Mutating an antibody Fv against a VWFD domain-containing protein

The target is a VWFD domain-containing protein from the fish group Percomorphaceae, and the sequence used here may be just one domain of it. Its site combines strands and loops, with aromatic and aliphatic side chains set among charged ones.

Target sequence: MNLRRWMLALCFFSVLGKDTCKTYGSGVIQAFTGSAFYVRSNCPFTFARFTHNRVECDITIRRGQNGLLTLIEIIINKVKTVVQNGTVLVEKKRVSLPYDHTYQHIYPYGIYTRLRSSLLPLSVTWHTVAGGLDSFWVRT

Starting Fv: VH: QVQLVQSGAEVKKPGASVKVSCKAFGYTFTDYGIHWVRQAPGQGLEWVGWIIPTLGVTRYAQKFQGRVTMTRDTSISTAYMELSRLRSDDTAVYYCARFYIRGVPYLDSWGQGTMVTVSS VL: DIQMTQSPSSVSASVGDRVTIACQASQWISSTLNWYQQRPGKAPQLLIYKASNLASGVPSRFSGSGSGTDFTLTINSLQPEDFATYYCQQSVFSRHTFGGGTKLEIK

Structure prediction before any mutation:
Amino acid sequence: MNLRRWMLALCFFSVLGKDTCKTYGSGVIQAFTGSAFYVRSNCPFTFARFTHNRVECDITIRRGQNGLLTLIEIIINKVKTVVQNGTVLVEKKRVSLPYDHTYQHIYPYGIYTRLRSSLLPLSVTWHTVAGGLDSFWVRT
Amino acid sequence: QVQLVQSGAEVKKPGASVKVSCKAFGYTFTDYGIHWVRQAPGQGLEWVGWIIPTLGVTRYAQKFQGRVTMTRDTSISTAYMELSRLRSDDTAVYYCARFYIRGVPYLDSWGQGTMVTVSS
Amino acid sequence: DIQMTQSPSSVSASVGDRVTIACQASQWISSTLNWYQQRPGKAPQLLIYKASNLASGVPSRFSGSGSGTDFTLTINSLQPEDFATYYCQQSVFSRHTFGGGTKLEIK
Repeated sequence: MNLRRWMLALCFFSVLGKDTCKTYGSGVIQAFTGSAFYVRSNCPFTFARFTHNRVECDITIRRGQNGLLTLIEIIINKVKTVVQNGTVLVEKKRVSLPYDHTYQHIYPYGIYTRLRSSLLPLSVTWHTVAGGLDSFWVRT
Repeated sequence: QVQLVQSGAEVKKPGASVKVSCKAFGYTFTDYGIHWVRQAPGQGLEWVGWIIPTLGVTRYAQKFQGRVTMTRDTSISTAYMELSRLRSDDTAVYYCARFYIRGVPYLDSWGQGTMVTVSS
Repeated sequence: DIQMTQSPSSVSASVGDRVTIACQASQWISSTLNWYQQRPGKAPQLLIYKASNLASGVPSRFSGSGSGTDFTLTINSLQPEDFATYYCQQSVFSRHTFGGGTKLEIK
């Protein structure tokens, strides 16, 4: 798997290019191992929504006017994690990293931040810069 | 009727390993995690670790890291705890207990306990 | 590591007394604190979950309160069957730690 620097902003560029960052129906985007996911627009957007082994997952993202992501909202098993304004909130409380919850773990991962679930076979990874997030992907 | 039934008492020598089983009855095994908690004679409760059977994800107390392995066999609704390189201070009653994975964890059903005695 | 400190470590009381047991977490755990009762020679049993919710079949003389770092278990009008050891436990973080226990003895 090759994670190149230009992929860290591709949802914005793909929307401008009008070719590959599409959302049809529910807005579900298939996750596969090592693949980056692209987001096409400036409005709030369902990135993933599914139920697996009776565990609900809902991931919403939003891009700001500067082309960076301004919001990631991750709901797994009714526990909400919000990445916004350079902070991580879990159930509306700002948390410090590493955050080691029974059902999910949020930790520094090189220059990235990663969330892993104990309940779903997925991870969510992002990179925070001044003004927002320049990369985001979900891996199964 | 929810029930957790553990394997019988074990007597071991220092340096040996022990594997304790915990068989679940009366509920959907994969809807719950399993804690392992021990209690040395006359002492309080000490958390050893947990396993979430769906994915086999585990977490161990730091003092047991490297000596404990928790596994499960979902086909027979059974969880296991194996503790290696036993010492005399591992003598304790070992309990399994379940917690619902779709809510705040609390241990709502406990096994009967398994006495593990480590003596030369 | 989150430390769970119970006080007192033991208490002597008579039937009919009101007893309060404290549990303090070394860091904020919201309301995700559980209480267990262990009678001599038996496995522990869930008494209270999420600080204040009585488990099924638990008499109303038991109550729990607190949030954040400071929690209490209160037994009103102590009964003979209440002489046991009581443990608090945090369940927010993946390392599910117990308090040291409070032994409640008959006077």

On the target, the site includes the stretch from Y99 to Y103, a largely nonpolar loop from S118 to P121, and residues such as R54, N77, E91 and K93. Binder residues are marked VH or VL, and each chain is numbered sequentially. All structures and outcomes are computed predictions, untested by experiment.

The first mutation, VL S94T, renders the binder far less sticky toward the target in the prediction. In the starting design this CDR-L3 serine holds target D100 by a hydrogen bond between the backbones and by a further hydrogen bond. Threonine keeps the hydroxyl but adds a methyl branch, which may disturb that geometry. The mutant cannot be placed reliably on the target, so its contacts offer no explanation. Serine stays.

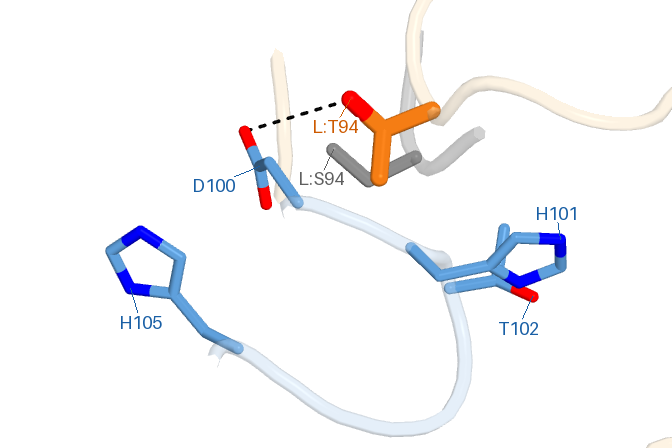
VL S94T near target D100, H101, T102 and H105, with the old side chain gray, the new one orange and target residues blue. These views use one predicted model apiece and draw its polar contacts as dashes; the discussion ignores those that don't recur across predictions.

Next, VH R102H is examined, and predicted binding is enhanced by it. The CDR-H3 arginine lies against target R54 and N77, bringing two positive charges together. Histidine still packs against target R54 and bonds to its backbone, while trading contact with N77 for V55. Being mostly uncharged, it probably relieves the repulsion. This mutant becomes the best design so far.

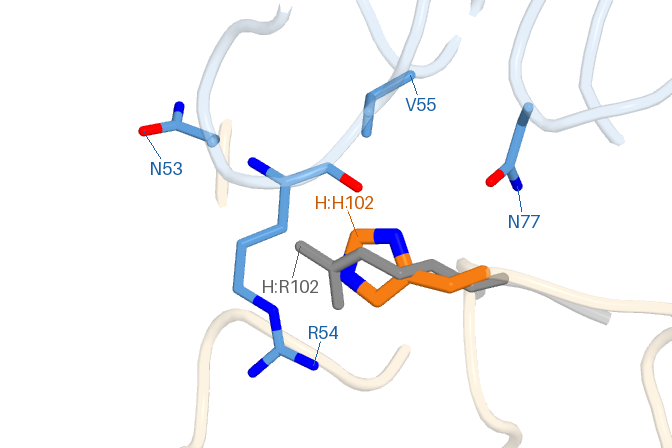
VH R102H beside target N53, R54, V55 and N77.

With VL T32Y, the binder is expected to hold the target about as firmly as before. The CDR-L1 threonine has no lasting contact with the target, and the longer tyrosine only grazes target E91. In this setting the ring seems to find little to rest on, and it is not kept.

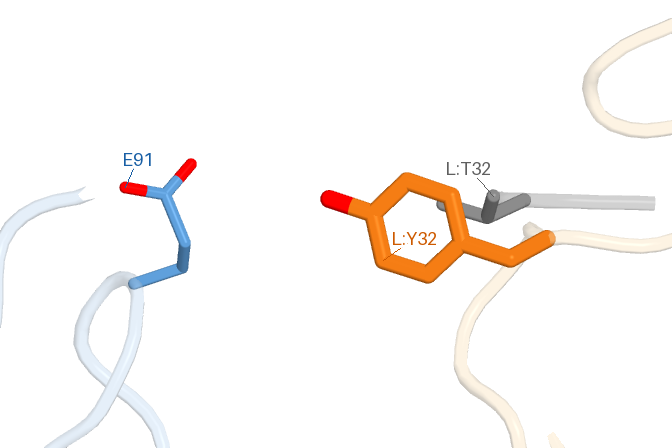
VL T32Y with target E91.

For VH H102A, the model expects binding to fall. Alanine gives up the hydrogen bond to the target R54 backbone and the packing against R54 and V55, merely brushing R54 and N77. New packing of VH D31 on target R54 apparently does not compensate. The histidine therefore seems to contribute contacts as well as relief from like charge, and it stays.

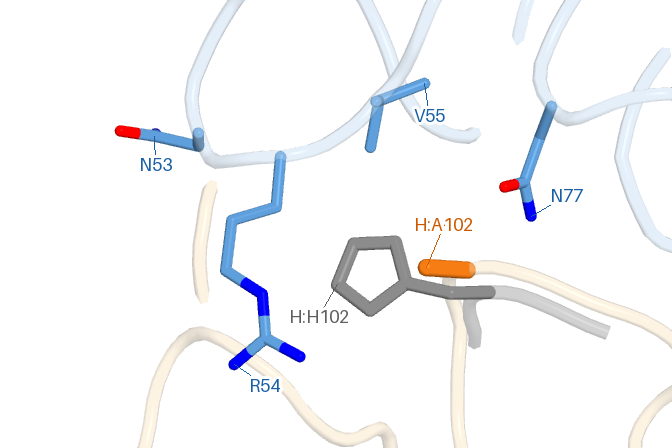
VH H102A beside target N53, R54, V55 and N77.

Introducing VH L55P/R59H is predicted to lower binding sharply. In CDR-H2, the leucine covers target L119, L120 and P121, and the arginine forms a salt bridge with target D100. Proline only skims target S118 and L119, and histidine hardly reaches S118. The binder also shifts, and VH T54 leaves target N53. Lost packing, the lost charge pair or proline's restricted backbone could each matter, and the double mutant cannot separate them. Both mutations are dropped.

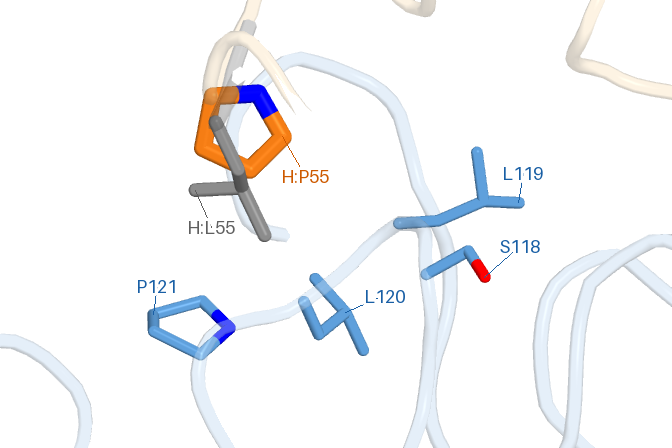
VH L55P with target S118, L119, L120 and P121.

VL V92Y/S94T leaves the modelled binder about as sticky toward the target as the best design so far. Tyrosine exchanges valine's backbone hydrogen bonds with target T102 for packing on target Y99 and H101 and a hydrogen bond to Y99. Threonine keeps the backbone pairing with target D100 but loses serine's additional bond, and VH H102 comes off target V55. Threonine is thus tolerated in this company, although a gain and a loss may be cancelling. The pair is not adopted.

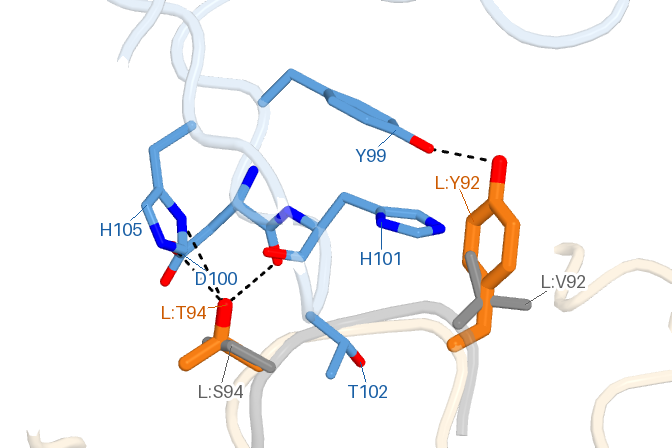
VL V92Y/S94T near target Y99, D100, H101, T102 and H105.

Here VH F99Y/VL F93Q is examined, and computed binding is diminished. At VH 99, either ring packs against target Y103. At VL 93, glutamine gives up phenylalanine's packing on target Y99 and makes a backbone hydrogen bond to target T102. Its neighbours each lose a backbone bond, VL V92 to target T102 and VL S94 to target D100, while VH I52 and VH I101 gain contacts. This mutant alone cannot assign the blame, and neither mutation is kept.

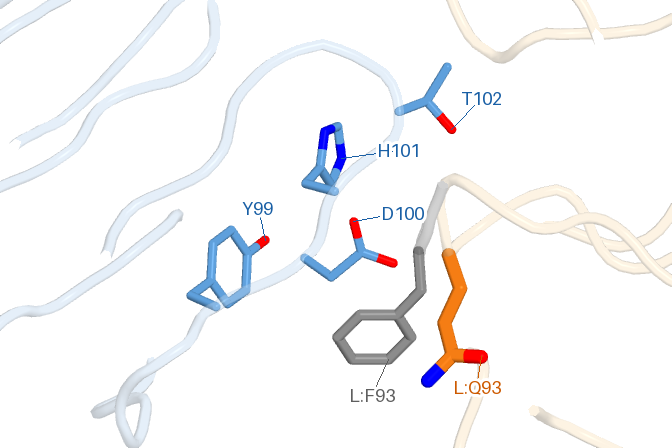
VL F93Q beside target Y99, D100, H101 and T102.

With VH F99Y alone, the binder is predicted to hold the target less firmly. The CDR-H3 phenylalanine rests on target Y103, whereas tyrosine here makes only glancing contact with T102 and Y103, although VH I101 gains a backbone bond to target Y103. Both mutants carrying this tyrosine fare worse, whether or not its ring stays packed, so the added hydroxyl may be hard to accommodate. Phenylalanine remains.

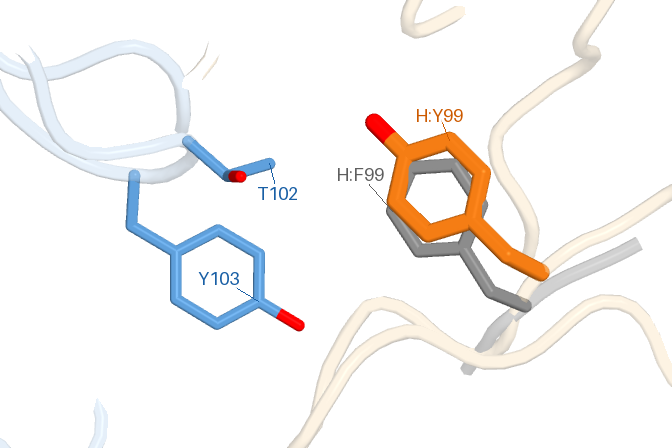
VH F99Y with target T102 and Y103.

For VL V92Y alone, the model expects binding to rise. Valine meets target T102 through backbone hydrogen bonds, while tyrosine makes a backbone bond to target H101 and also packs against it. The larger ring plausibly covers surface that valine cannot reach. The result also suggests that VL S94T offsets this benefit in the double mutant. VL V92Y joins VH R102H in the best design so far.

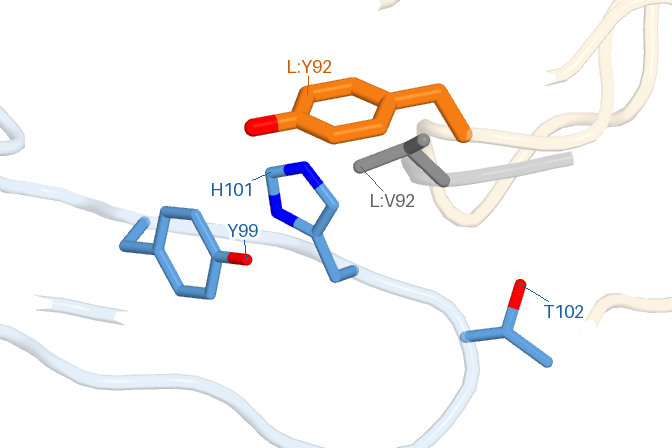
VL V92Y beside target Y99, H101 and T102.

Introducing VL T32Y/F93Y raises predicted binding. VL position 32, previously out of contact, now packs against target H101 and hydrogen bonds to it. VL position 93 goes from light contact with target D100, H101 and T102 to packing on Y99 and a backbone bond to T102. Across the interface, VH H102 gains a hydrogen bond to target R54, while it, VH W50 and VH I52 each lose some packing. The two mutations are carried forward together, since this comparison credits neither separately.

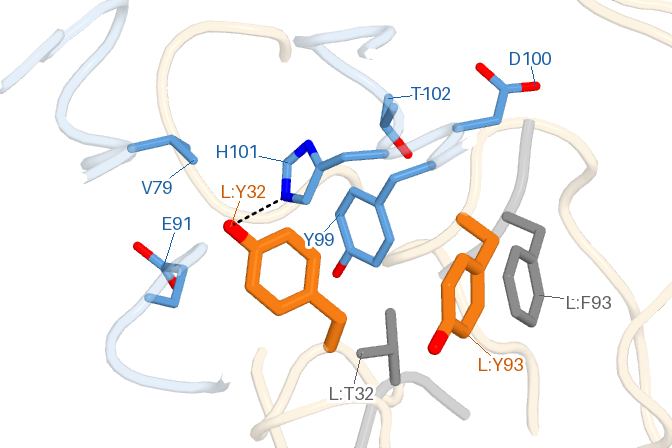
VL T32Y/F93Y among target V79, E91, Y99, D100, H101 and T102.

VH P105T renders the binder much less sticky toward the target in the model. The CDR-H3 proline lies against target T102 and Y103, and threonine retains only Y103. Other contacts rearrange, with VL Y32 losing its packing on target H101 and VH W50 returning to target T102. Proline restricts the backbone, so the large penalty may reflect a loop that no longer holds its shape. Proline is retained.

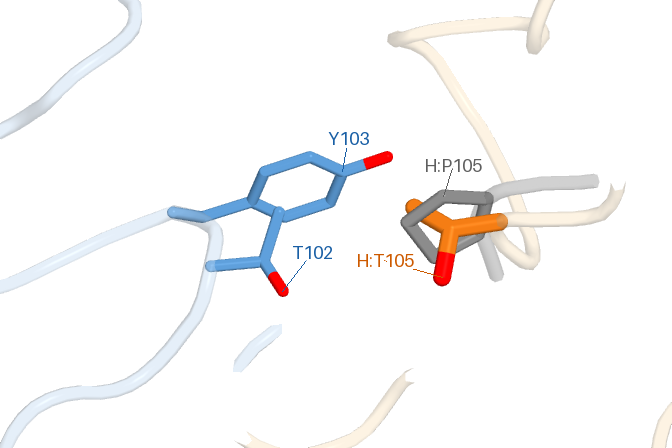
VH P105T with target T102 and Y103.

When VH Y100F is examined, predicted binding is essentially unaffected. The CDR-H3 tyrosine bonds to target Y103 through its backbone, and phenylalanine remains in faint contact with that residue. VH H102 also loses its hydrogen bond to target R54. The hydroxyl that is removed has no evident partner on the target, which may explain the tolerance. The best design so far is unchanged.

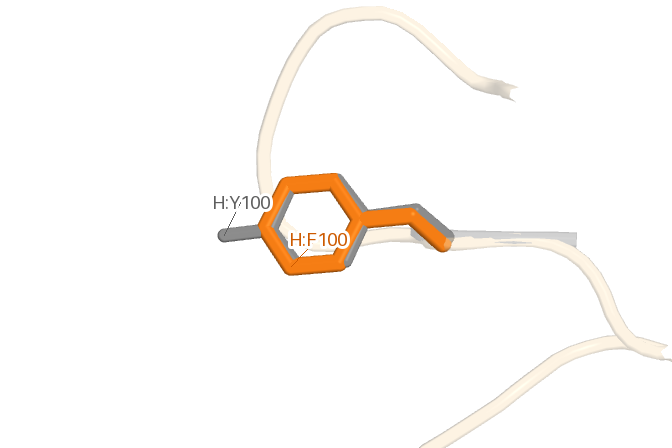
VH Y100F, with no target residue close enough to be drawn.

With VL Y93F, which restores the original residue, the binder is expected to hold the target more firmly. Both rings pack on target Y99 and both backbones bond to target T102, while VH P105 loses its packing on that threonine. These contacts do not explain the gain. The reversion is kept, leaving VL T32Y as the only survivor of its pair. That tyrosine is therefore favourable alongside VL Y92 although neutral alongside VL V92, perhaps because the two rings engage target H101 together.

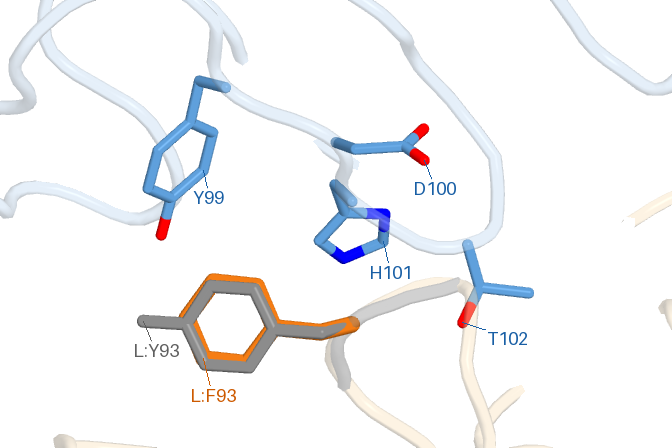
VL Y93F beside target Y99, D100, H101 and T102.

For VH I101R, the model expects binding to fall. Like isoleucine, arginine at this CDR-H3 position packs on target L119 and makes backbone bonds to target N77 and Y103. It adds a bond to the target N53 backbone, and VH H102 and VL Y32 gain contacts too, so the contacts alone do not account for the decline. Placing a flexible, charged side chain against leucine may cost more than the new bonds return. Isoleucine stays.

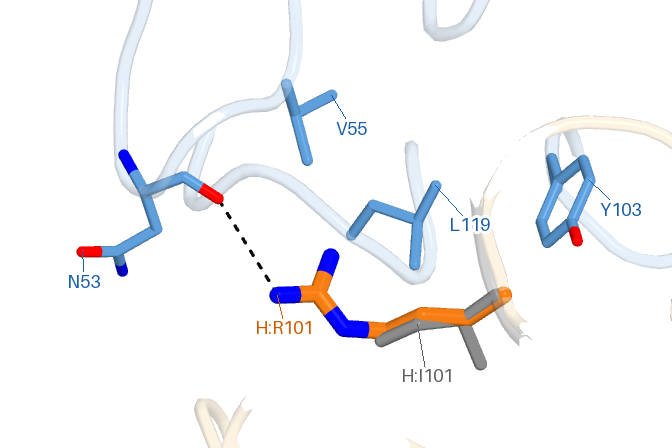
VH I101R near target N53, V55, Y103 and L119.

Introducing VH V57W/VL Y32L is predicted to lower binding greatly. In CDR-H2, tryptophan extends valine's contact with target S118 to R116 and S117. Leucine, however, loses tyrosine's hold on target H101. VL Y92 also parts from target Y99, and VL S91 loses its backbone bond to target T102, while several VH residues gain packing. The loosened VL contacts are a plausible cause, but the bulky tryptophan could also be responsible. Neither mutation is kept.

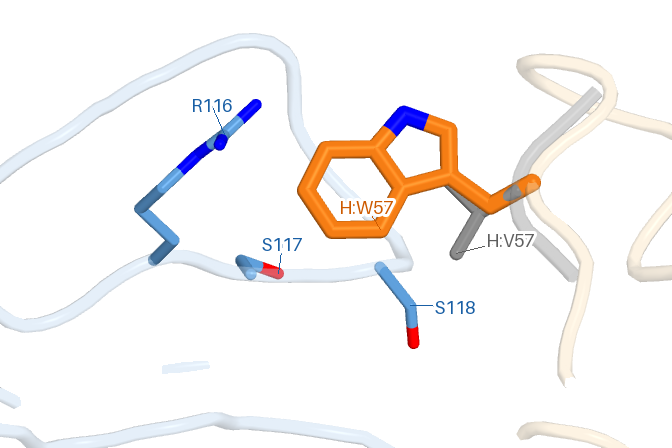
VH V57W with target R116, S117 and S118.

The best design overall carries VH R102H and VL T32Y/V92Y. It is predicted to bind far better than the starting Fv, and its interface is modelled with confidence.

Final Fv: VH: QVQLVQSGAEVKKPGASVKVSCKAFGYTFTDYGIHWVRQAPGQGLEWVGWIIPTLGVTRYAQKFQGRVTMTRDTSISTAYMELSRLRSDDTAVYYCARFYIHGVPYLDSWGQGTMVTVSS VL: DIQMTQSPSSVSASVGDRVTIACQASQWISSYLNWYQQRPGKAPQLLIYKASNLASGVPSRFSGSGSGTDFTLTINSLQPEDFATYYCQQSYFSRHTFGGGTKLEIK

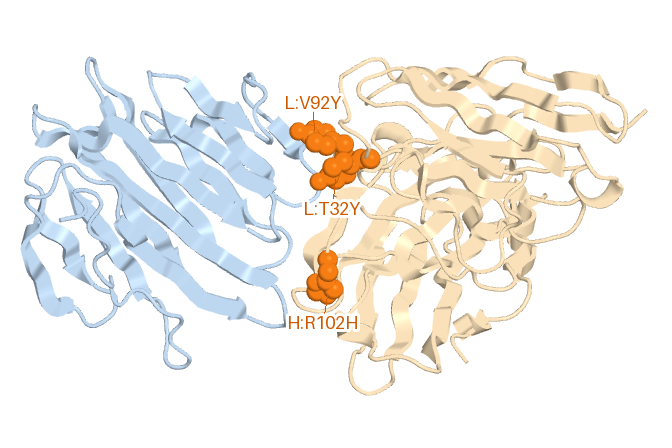
The final complex, with the target pale blue, the binder pale orange and the side chains that differ from the start as orange spheres.

The predictions favour a binder that grips target Y99 to Y103 with both chains. On VL, this means tyrosines at 32 and 92 against target H101, phenylalanine at 93 against target Y99, and a small serine at 94 bonding to target D100. On VH, it means phenylalanine at 99, proline at 105 against target Y103, nonpolar isoleucine at 101 against target L119, and a mostly neutral histidine at 102 beside target R54. VH L55 on the nonpolar loop and VH R59 paired with target D100 are best retained, though they are tested only together. VH 100 accepts either tyrosine or phenylalanine.

The predictions disfavour arginine at VH 101 or 102, alanine at VH 102, an added ring hydroxyl at VH 99 or VL 93, threonine at VH 105 or VL 94, and the pair VH V57W/VL Y32L. They also suggest judging each side chain with its neighbours, since extra contacts do not always help and a mutation that is neutral in one design can be useful in another.